How does a binder grip a surface where charged and greasy side chains sit shoulder to shoulder? That is the problem on this mostly helical patch of a bacterial 2-oxoacid:ferredoxin oxidoreductase gamma subunit, where lysines and glutamates mingle with methionines, alanines and leucines. Covering the nonpolar groups pays, but burying a charge without a partner is costly.

Target sequence: MTEKIMIAGSGGQGVLTLGLFIARIAAMEKKNATWLPAYGAEKRGGFSHCSVIISDGEIFSPMVENPDTLIVFDQRAYDTYKTRAKADTVVIENSTLVTDDNSSPGKKIKIPALEMANKLDQAKVMNVIVAGAYVAGKKMLGADNAMQTIKASLGKKEAEIMEKNIQAFKAGMEFAEKN

The starting binder is a nanobody: QVQLVESGGGLVQAGDSLRLSCAASGRTFSVFNMGWFRQALGKEREFVAVIYWDGDRTYYTDSVKGRFTISRDNAKNTVYLQMNSLKPEDTAVYYCARESAVPGGPLRSPEDYSYWGQGTQVTVSS

The predicted pose of the binder on its target:
Amino acid sequence: MTEKIMIAGSGGQGVLTLGLFIARIAAMEKKNATWLPAYGAEKRGGFSHCSVIISDGEIFSPMVENPDTLIVFDQRAYDTYKTRAKADTVVIENSTLVTDDNSSPGKKIKIPALEMANKLDQAKVMNVIVAGAYVAGKKMLGADNAMQTIKASLGKKEAEIMEKNIQAFKAGMEFAEKN
Amino acid sequence: QVQLVESGGGLVQAGDSLRLSCAASGRTFSVFNMGWFRQALGKEREFVAVIYWDGDRTYYTDSVKGRFTISRDNAKNTVYLQMNSLKPEDTAVYYCARESAVPGGPLRSPEDYSYWGQGTQVTVSS
């Protein structure tokens, strides 16, 4: 099947890295994947956005107009992209920075990812927490392959950082399971 | 929701073996560390064994080392506890548990776990 993902936020929130991470998990599962980043001049503090498509079949265009999953990291991203959601769209919101005005359809997963990252004393893992919520909530990718992708990305010399990323990923998954 | 269901308990003689199983619901089983605890009548729940998500790292309380073996089958969402050379002091309700994702201790205490089964009784007569 095909999964179309739109991810949006601001620079420094790990938007593009999350998209790449998801695409890499799909590659480990031997699925076809595209990752299309949309850069502005404002990589930090500016608007950041990417699209990811995962498919068992051929992908003819990397463009996403109406996503199956919409991931928004802050209020501007929510306000900008909420109209792309349909009734069957899953919307993952960083509820630390997003107030949902209930003006758009879709199944909402509201995870306070920045707050959770701060509790782990690692603001840099906010996007990994969101990745955990995605994997647990959407059932498109295997959690085992996500764990292997984290391990492959960080190497053996960064064991402490690897364990913190694994912990963040598990925290996102557990949150989505309970909520 | 994650649910854990233990099975395989029963009444056996000292020296016998039993294999406990813990079936887990959900699709995140393969990434979480899993433990076995036991609670004898009138006592606190105590750590028995833990197996890490990778299947290679296992740890046991001293009183069961060499007799009990924890294992997992991620394809079946199942954790096992093979209990050999059973002794009357092994009599307890055995609980399967899944680790908390929130930072805690080294998975040797009940506070380190977020999900619990209802338990299965193991009774070892002398």

Numbering is sequential along each chain, with no antibody scheme applied. Nobody has measured binding here: every structure and outcome is a computed prediction. Each design is built on the best so far, the incumbent, and mutations are always in the binder.

## Design 1: F32L

F32, in CDR1, rests against the target's K170 and M173. With F32L, the binder is expected to bind far less tightly. No reliable pose emerges, so the new contacts are unknown. Leucine is still hydrophobic, which suggests that the broad, flat ring matters for covering the methionine and the lysine's carbon chain.

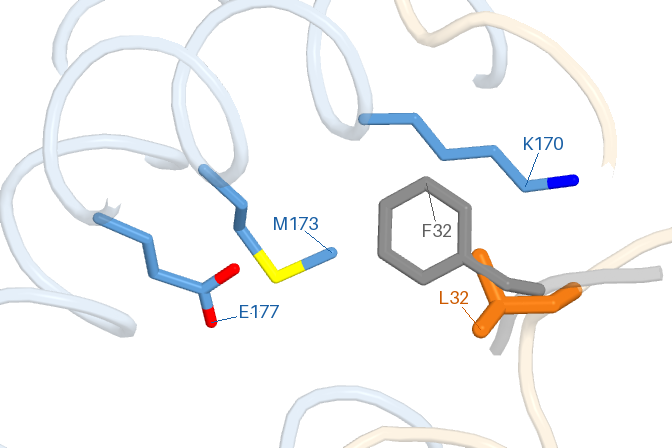
F32L beside target K170, M173 and E177, with the old side chain in gray, the new one in orange and target residues in blue. In every panel, a dashed line is a polar contact in that particular model; the description keeps to bonds found in a majority of the models.

## Design 2: A101L, S114H, Y115D

In CDR3, A101 sits against target K170, A171 and E174 and hydrogen bonds to E174 through its backbone. S114 also hydrogen bonds to E174, and Y115 leans on target K178. The modelled interface for A101L, S114H and Y115D is likely far worse than the incumbent's. The binder cannot be placed with confidence. Crowding at 101 is plausible, but the three mutations cannot be separated.

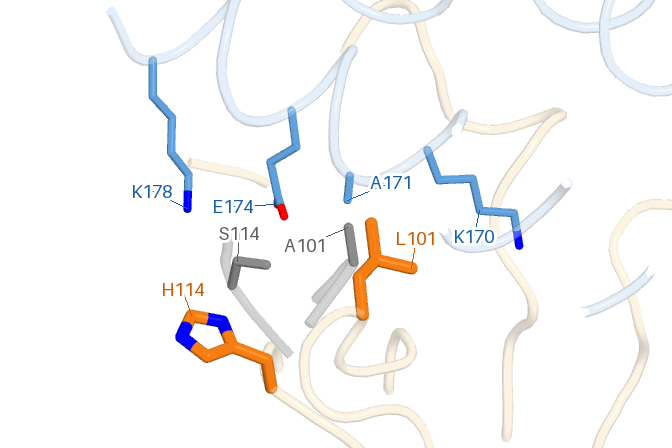
A101L and S114H near target K170, A171, E174 and K178.

## Design 3: Y115F

Y115F removes only the hydroxyl from the ring lying against target K178. Benchmarked against the incumbent, this variant ranks higher for predicted binding and takes over. F115 keeps K178 and also packs against E174. The less polar ring may settle more easily on their carbon chains in this setting.

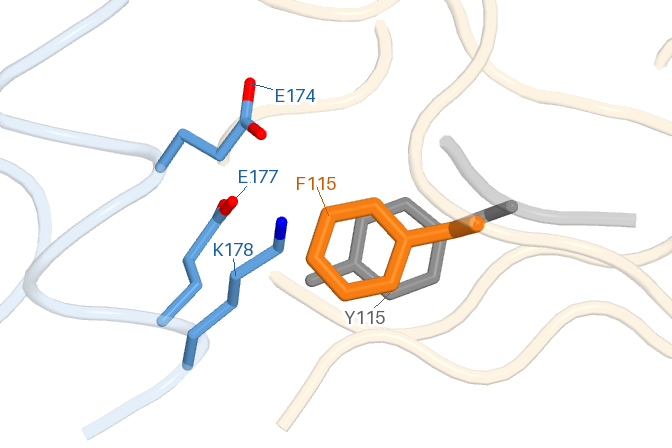
Y115F with target E174, E177 and K178.

## Design 4: V102I

V102, in CDR3, touches target L120. With V102I, the binder is expected to bind about as tightly, so the incumbent stays. Isoleucine keeps L120 and reaches A171 too. There seems to be room for the extra carbon, but an added contact need not bring a gain.

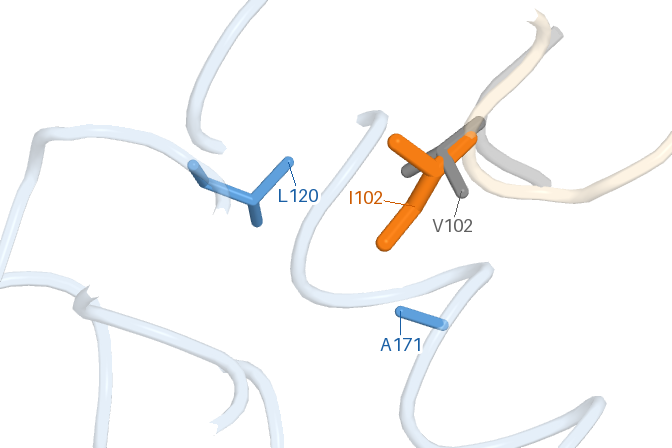
V102I with target L120 and A171.

## Design 5: V31L

V31, in CDR1, nestles against target A143, D144 and M147, and its backbone hydrogen bonds to K170. The predicted interface for V31L is likely far worse than the incumbent's. The model finds no convincing arrangement. Leucine is longer and branches farther out, so it probably overfills a spot that suits compact valine.

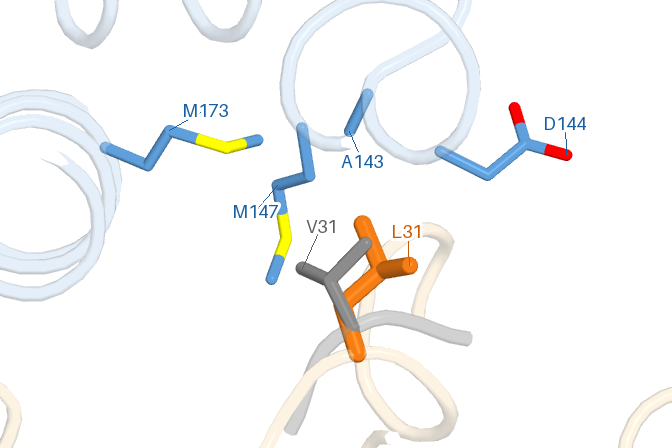
V31L among target A143, D144, M147 and M173.

## Design 6: A101Y

A101Y puts a large ring where a methyl group meets target K170, A171 and E174. Compared with the incumbent, the variant ranks far lower for predicted binding, and its pose is uncertain. Alanine probably lets the loop approach closely enough for its backbone to bond to E174. Bulk would prevent that, which also fits the leucine in design 2.

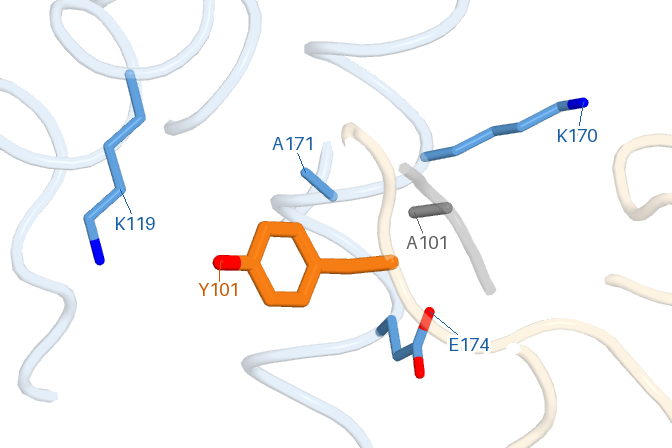
A101Y with target K119, K170, A171 and E174.

## Design 7: R27D, F32I, R98L

R27, in CDR1, lies along target K139 and hydrogen bonds to the backbone of L141. F32 covers K170 and M173, while R98, in CDR3, forms a salt bridge with target E177. With R27D, F32I and R98L, the binder is expected to bind far less tightly. No dependable complex is predicted. A charge reversal, a lost ring and a lost salt bridge could each contribute.

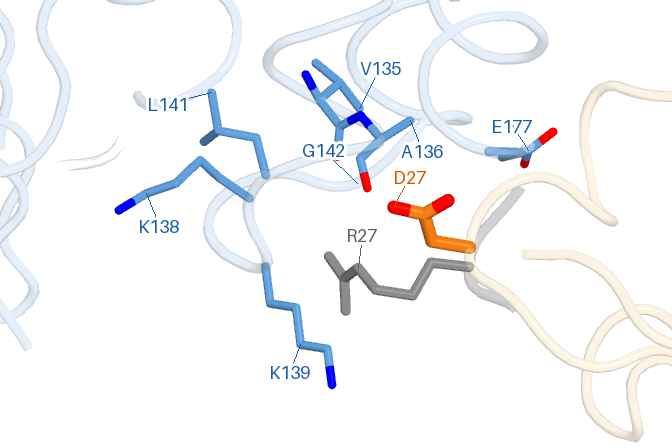
R27D, with the variant laid onto the earlier design's pose, near target V135, K139, L141 and E177.

## Design 8: E99D

E99, in CDR3, forms a salt bridge with target K170, and E99D shortens it by one carbon. The modelled interface is likely worse than the incumbent's, with no trustworthy pose. Since the charge is unchanged, reach is the probable issue: aspartate may fall short of the lysine.

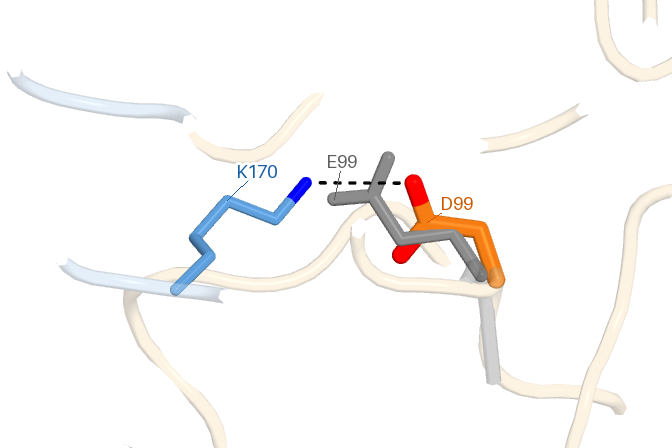
E99D and target K170.

## Design 9: E99H

E99H replaces the same partner of target K170 with a mostly neutral ring. Set against the incumbent, this variant ranks lower for predicted binding. Its placement is again unresolved. Together with the aspartate result, this suggests that K170 wants both a negative charge and glutamate's length.

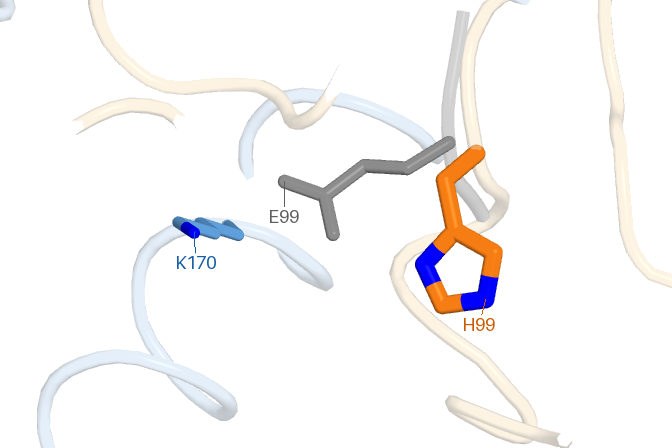
E99H and target K170.

## Design 10: F32D

F32D puts a small acid in place of the ring on target K170 and M173. With it, the binder is expected to bind far less tightly. The model settles on no clear pose. An acid near lysine may look attractive, but E99 already pairs with K170, and aspartate offers the methionine little nonpolar surface.

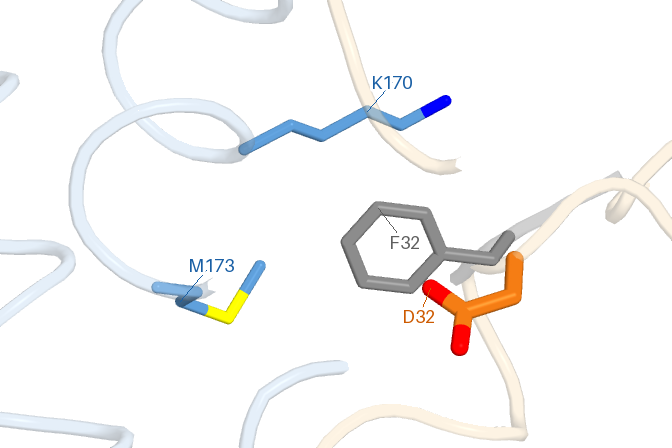
F32D, with the variant laid onto the earlier design's pose, beside target K170 and M173.

## Design 11: W53S, F115Y

W53, in CDR2, packs against target M147, and F115 against E174 and K178. The predicted interface for W53S with F115Y is likely better than the incumbent's, so both carry forward. S53 makes no lasting target contact, Y115 touches K178 as it did originally, and V102 gains target Q167.

Because F115Y undoes design 3, this binder differs from the start only by W53S, which must account for its predicted lead over the start. The contacts do not explain why, though shedding the bulky tryptophan may let the loops seat better.

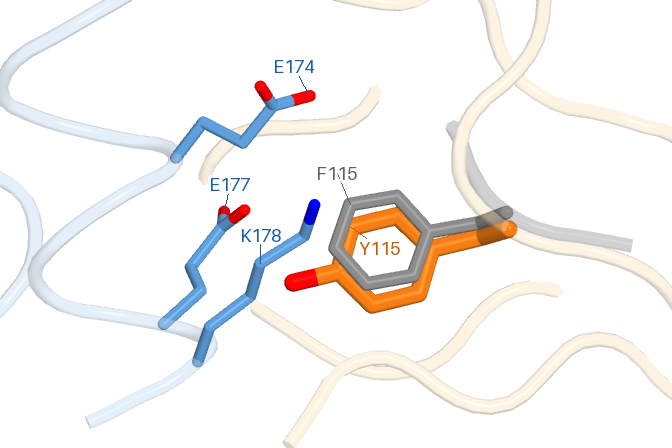
F115Y with target E174, E177 and K178.

## Design 12: R27V, T28R, A101N

R27 now hydrogen bonds to the backbone of target V135, K138 and L141 and lies against K139. Its neighbour T28 packs on target M173 and E177 and hydrogen bonds to the latter, while A101 still meets K170, A171 and E174. Benchmarked against the incumbent, the R27V, T28R, A101N variant ranks far lower for predicted binding. No credible pose results. Valine cannot make arginine's side-chain hydrogen bonds, and the other mutations enlarge closely packed residues, so any could be responsible.

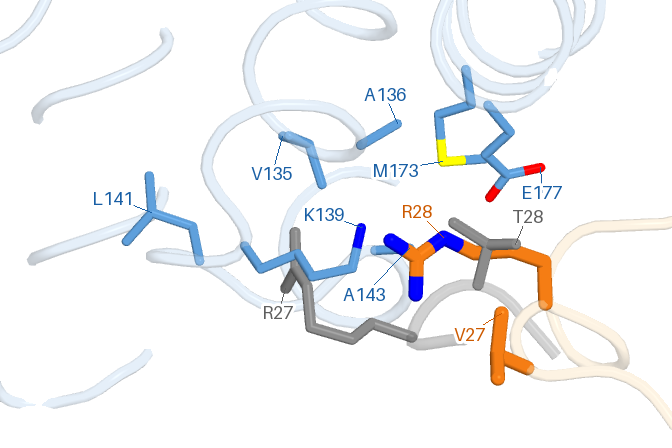
T28R and R27V near target V135, K139, L141, M173 and E177.

## Design 13: R27Y

R27Y alone tests the arginine that bonds to the target backbone at V135, K138 and L141. With this mutation, the binder is expected to bind far less tightly. Y27 only grazes target E177. T28 loses M173 and E177 and meets A143 instead, while Y115 gains a hydrogen bond to E177. Arginine's several donors suit a cluster of backbone carbonyls, and probably hold CDR1 in place in a way that tyrosine, valine or aspartate cannot.

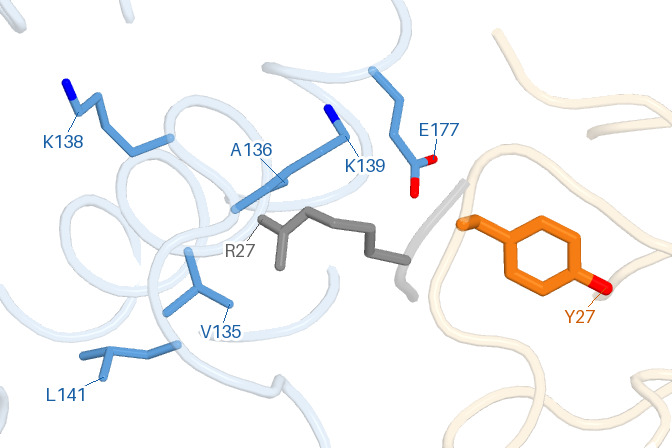
R27Y near target V135, K138, K139, L141 and E177.

## Design 14: V102I, E111S, Y115Q

In CDR3, V102 touches target Q167, E111 has no persistent target contact, and Y115 leans on K178. The modelled interface for V102I, E111S and Y115Q is likely better than the incumbent's, and all three are kept. I102 packs against both L120 and Q167, S111 stays clear of the target, and Q115 merely brushes E177. T28 loses its packing on E177, and R98 its salt bridge to E174.

Better nonpolar coverage at 102 might help, but V102I alone was neutral in an earlier background, so the credit cannot be assigned. A ring at 115 appears dispensable.

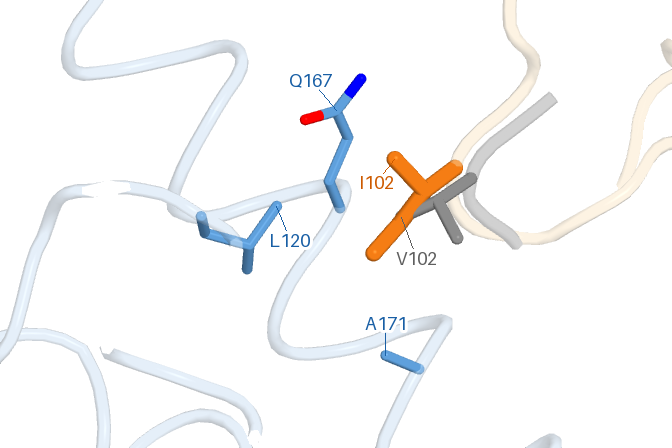
V102I with target L120, Q167 and A171.

## Design 15: F32Y, S100H

F32 covers target K170 and M173, and S100, in CDR3, has only slight contact with E174. Compared with the incumbent, the F32Y, S100H variant ranks far lower for predicted binding. Yet Y32 keeps both partners and adds a hydrogen bond to the K170 backbone, while H100 still just skims E174. T28 gains A143, and R98 regains its bridge to E174. These contacts do not explain the drop, which could come from either mutation.

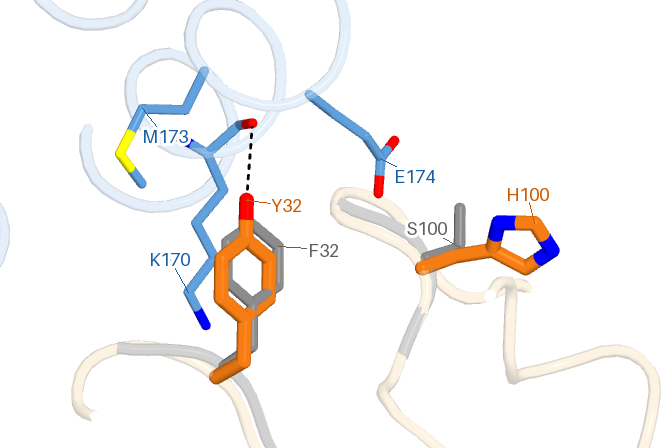
F32Y and S100H with target K170, M173 and E174.

## Design 16: P103Q

P103, in CDR3, makes only glancing contact with target Q167. With P103Q, the binder is expected to bind more tightly, making this the new incumbent. Q103 hardly touches Q167 either, but its neighbours shift. The A101 backbone gains a hydrogen bond to Q167, I102 trades Q167 for target M116, and F32 gains E174. Meanwhile, V31 stops packing on M173, and A101 on E174. Proline restricts the backbone, so removing it probably lets the loop find a better fit.

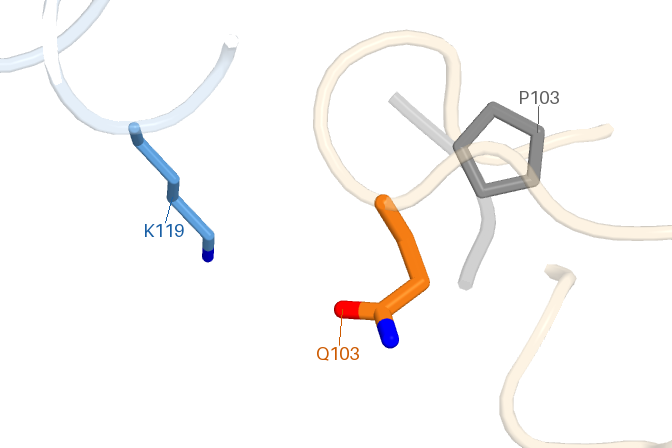
P103Q, with the old binder laid onto the new pose, near target K119.

## Design 17: F32H, R98S, S114D

F32 now covers target K170, M173 and E174, R98 pairs with E177, and S114 hydrogen bonds to K178. The predicted interface for F32H, R98S and S114D is likely far worse than the incumbent's. The binder has no well-defined placement. A more polar ring, a lost salt bridge and a new acid near the target's glutamates are all suspects.

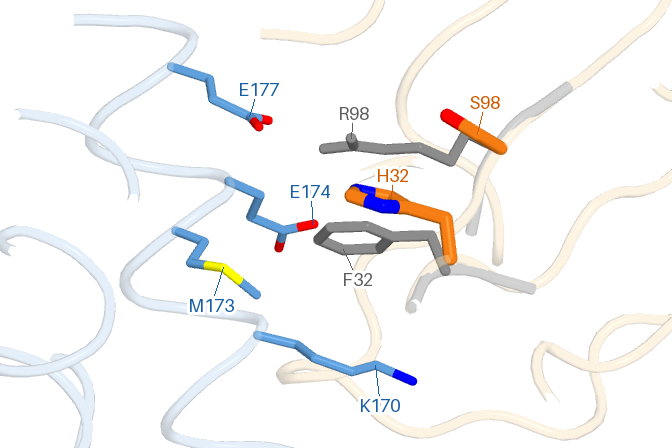
F32H and R98S, with the variant laid onto the earlier design's pose, near target K170, M173, E174 and E177.

## What this target wants

The best overall is design 16, carrying W53S, V102I, P103Q, E111S and Y115Q. Its interface is confidently modelled, and it ranks far above the start for predicted binding.

Final sequence: QVQLVESGGGLVQAGDSLRLSCAASGRTFSVFNMGWFRQALGKEREFVAVIYSDGDRTYYTDSVKGRFTISRDNAKNTVYLQMNSLKPEDTAVYYCARESAIQGGPLRSPSDYSQWGQGTQVTVSS

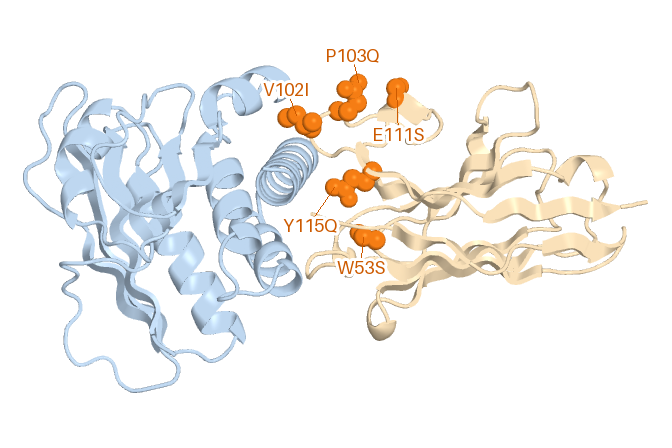
The final complex, with the target in pale blue, the binder in pale orange and side chains that differ from the start as orange spheres.

In CDR1, the predictions favor arginine at 27 for the target backbone at V135 and L141, compact valine at 31 against A143, D144 and M147, and phenylalanine at 32 over K170, M173 and E174. T28 and S30 add hydrogen bonds to target E177 and D144, though neither was tested alone.

In CDR3, they favor glutamate at 99 to reach target K170, tiny alanine at 101 so the backbone can bond to Q167 and E174, and a branched hydrophobe at 102 against M116, K119, L120 and A171. R98 pairs with target E177 and S114 with K178. Both are sensible to keep, although they were only changed alongside other residues.

The predictions argue against enlarging 31 or 101, replacing R27 or F32, and shortening or neutralizing E99. The room for improvement appears to lie around that core, with a small residue at 53, glutamine in place of proline at 103, and some freedom at 111 and 115.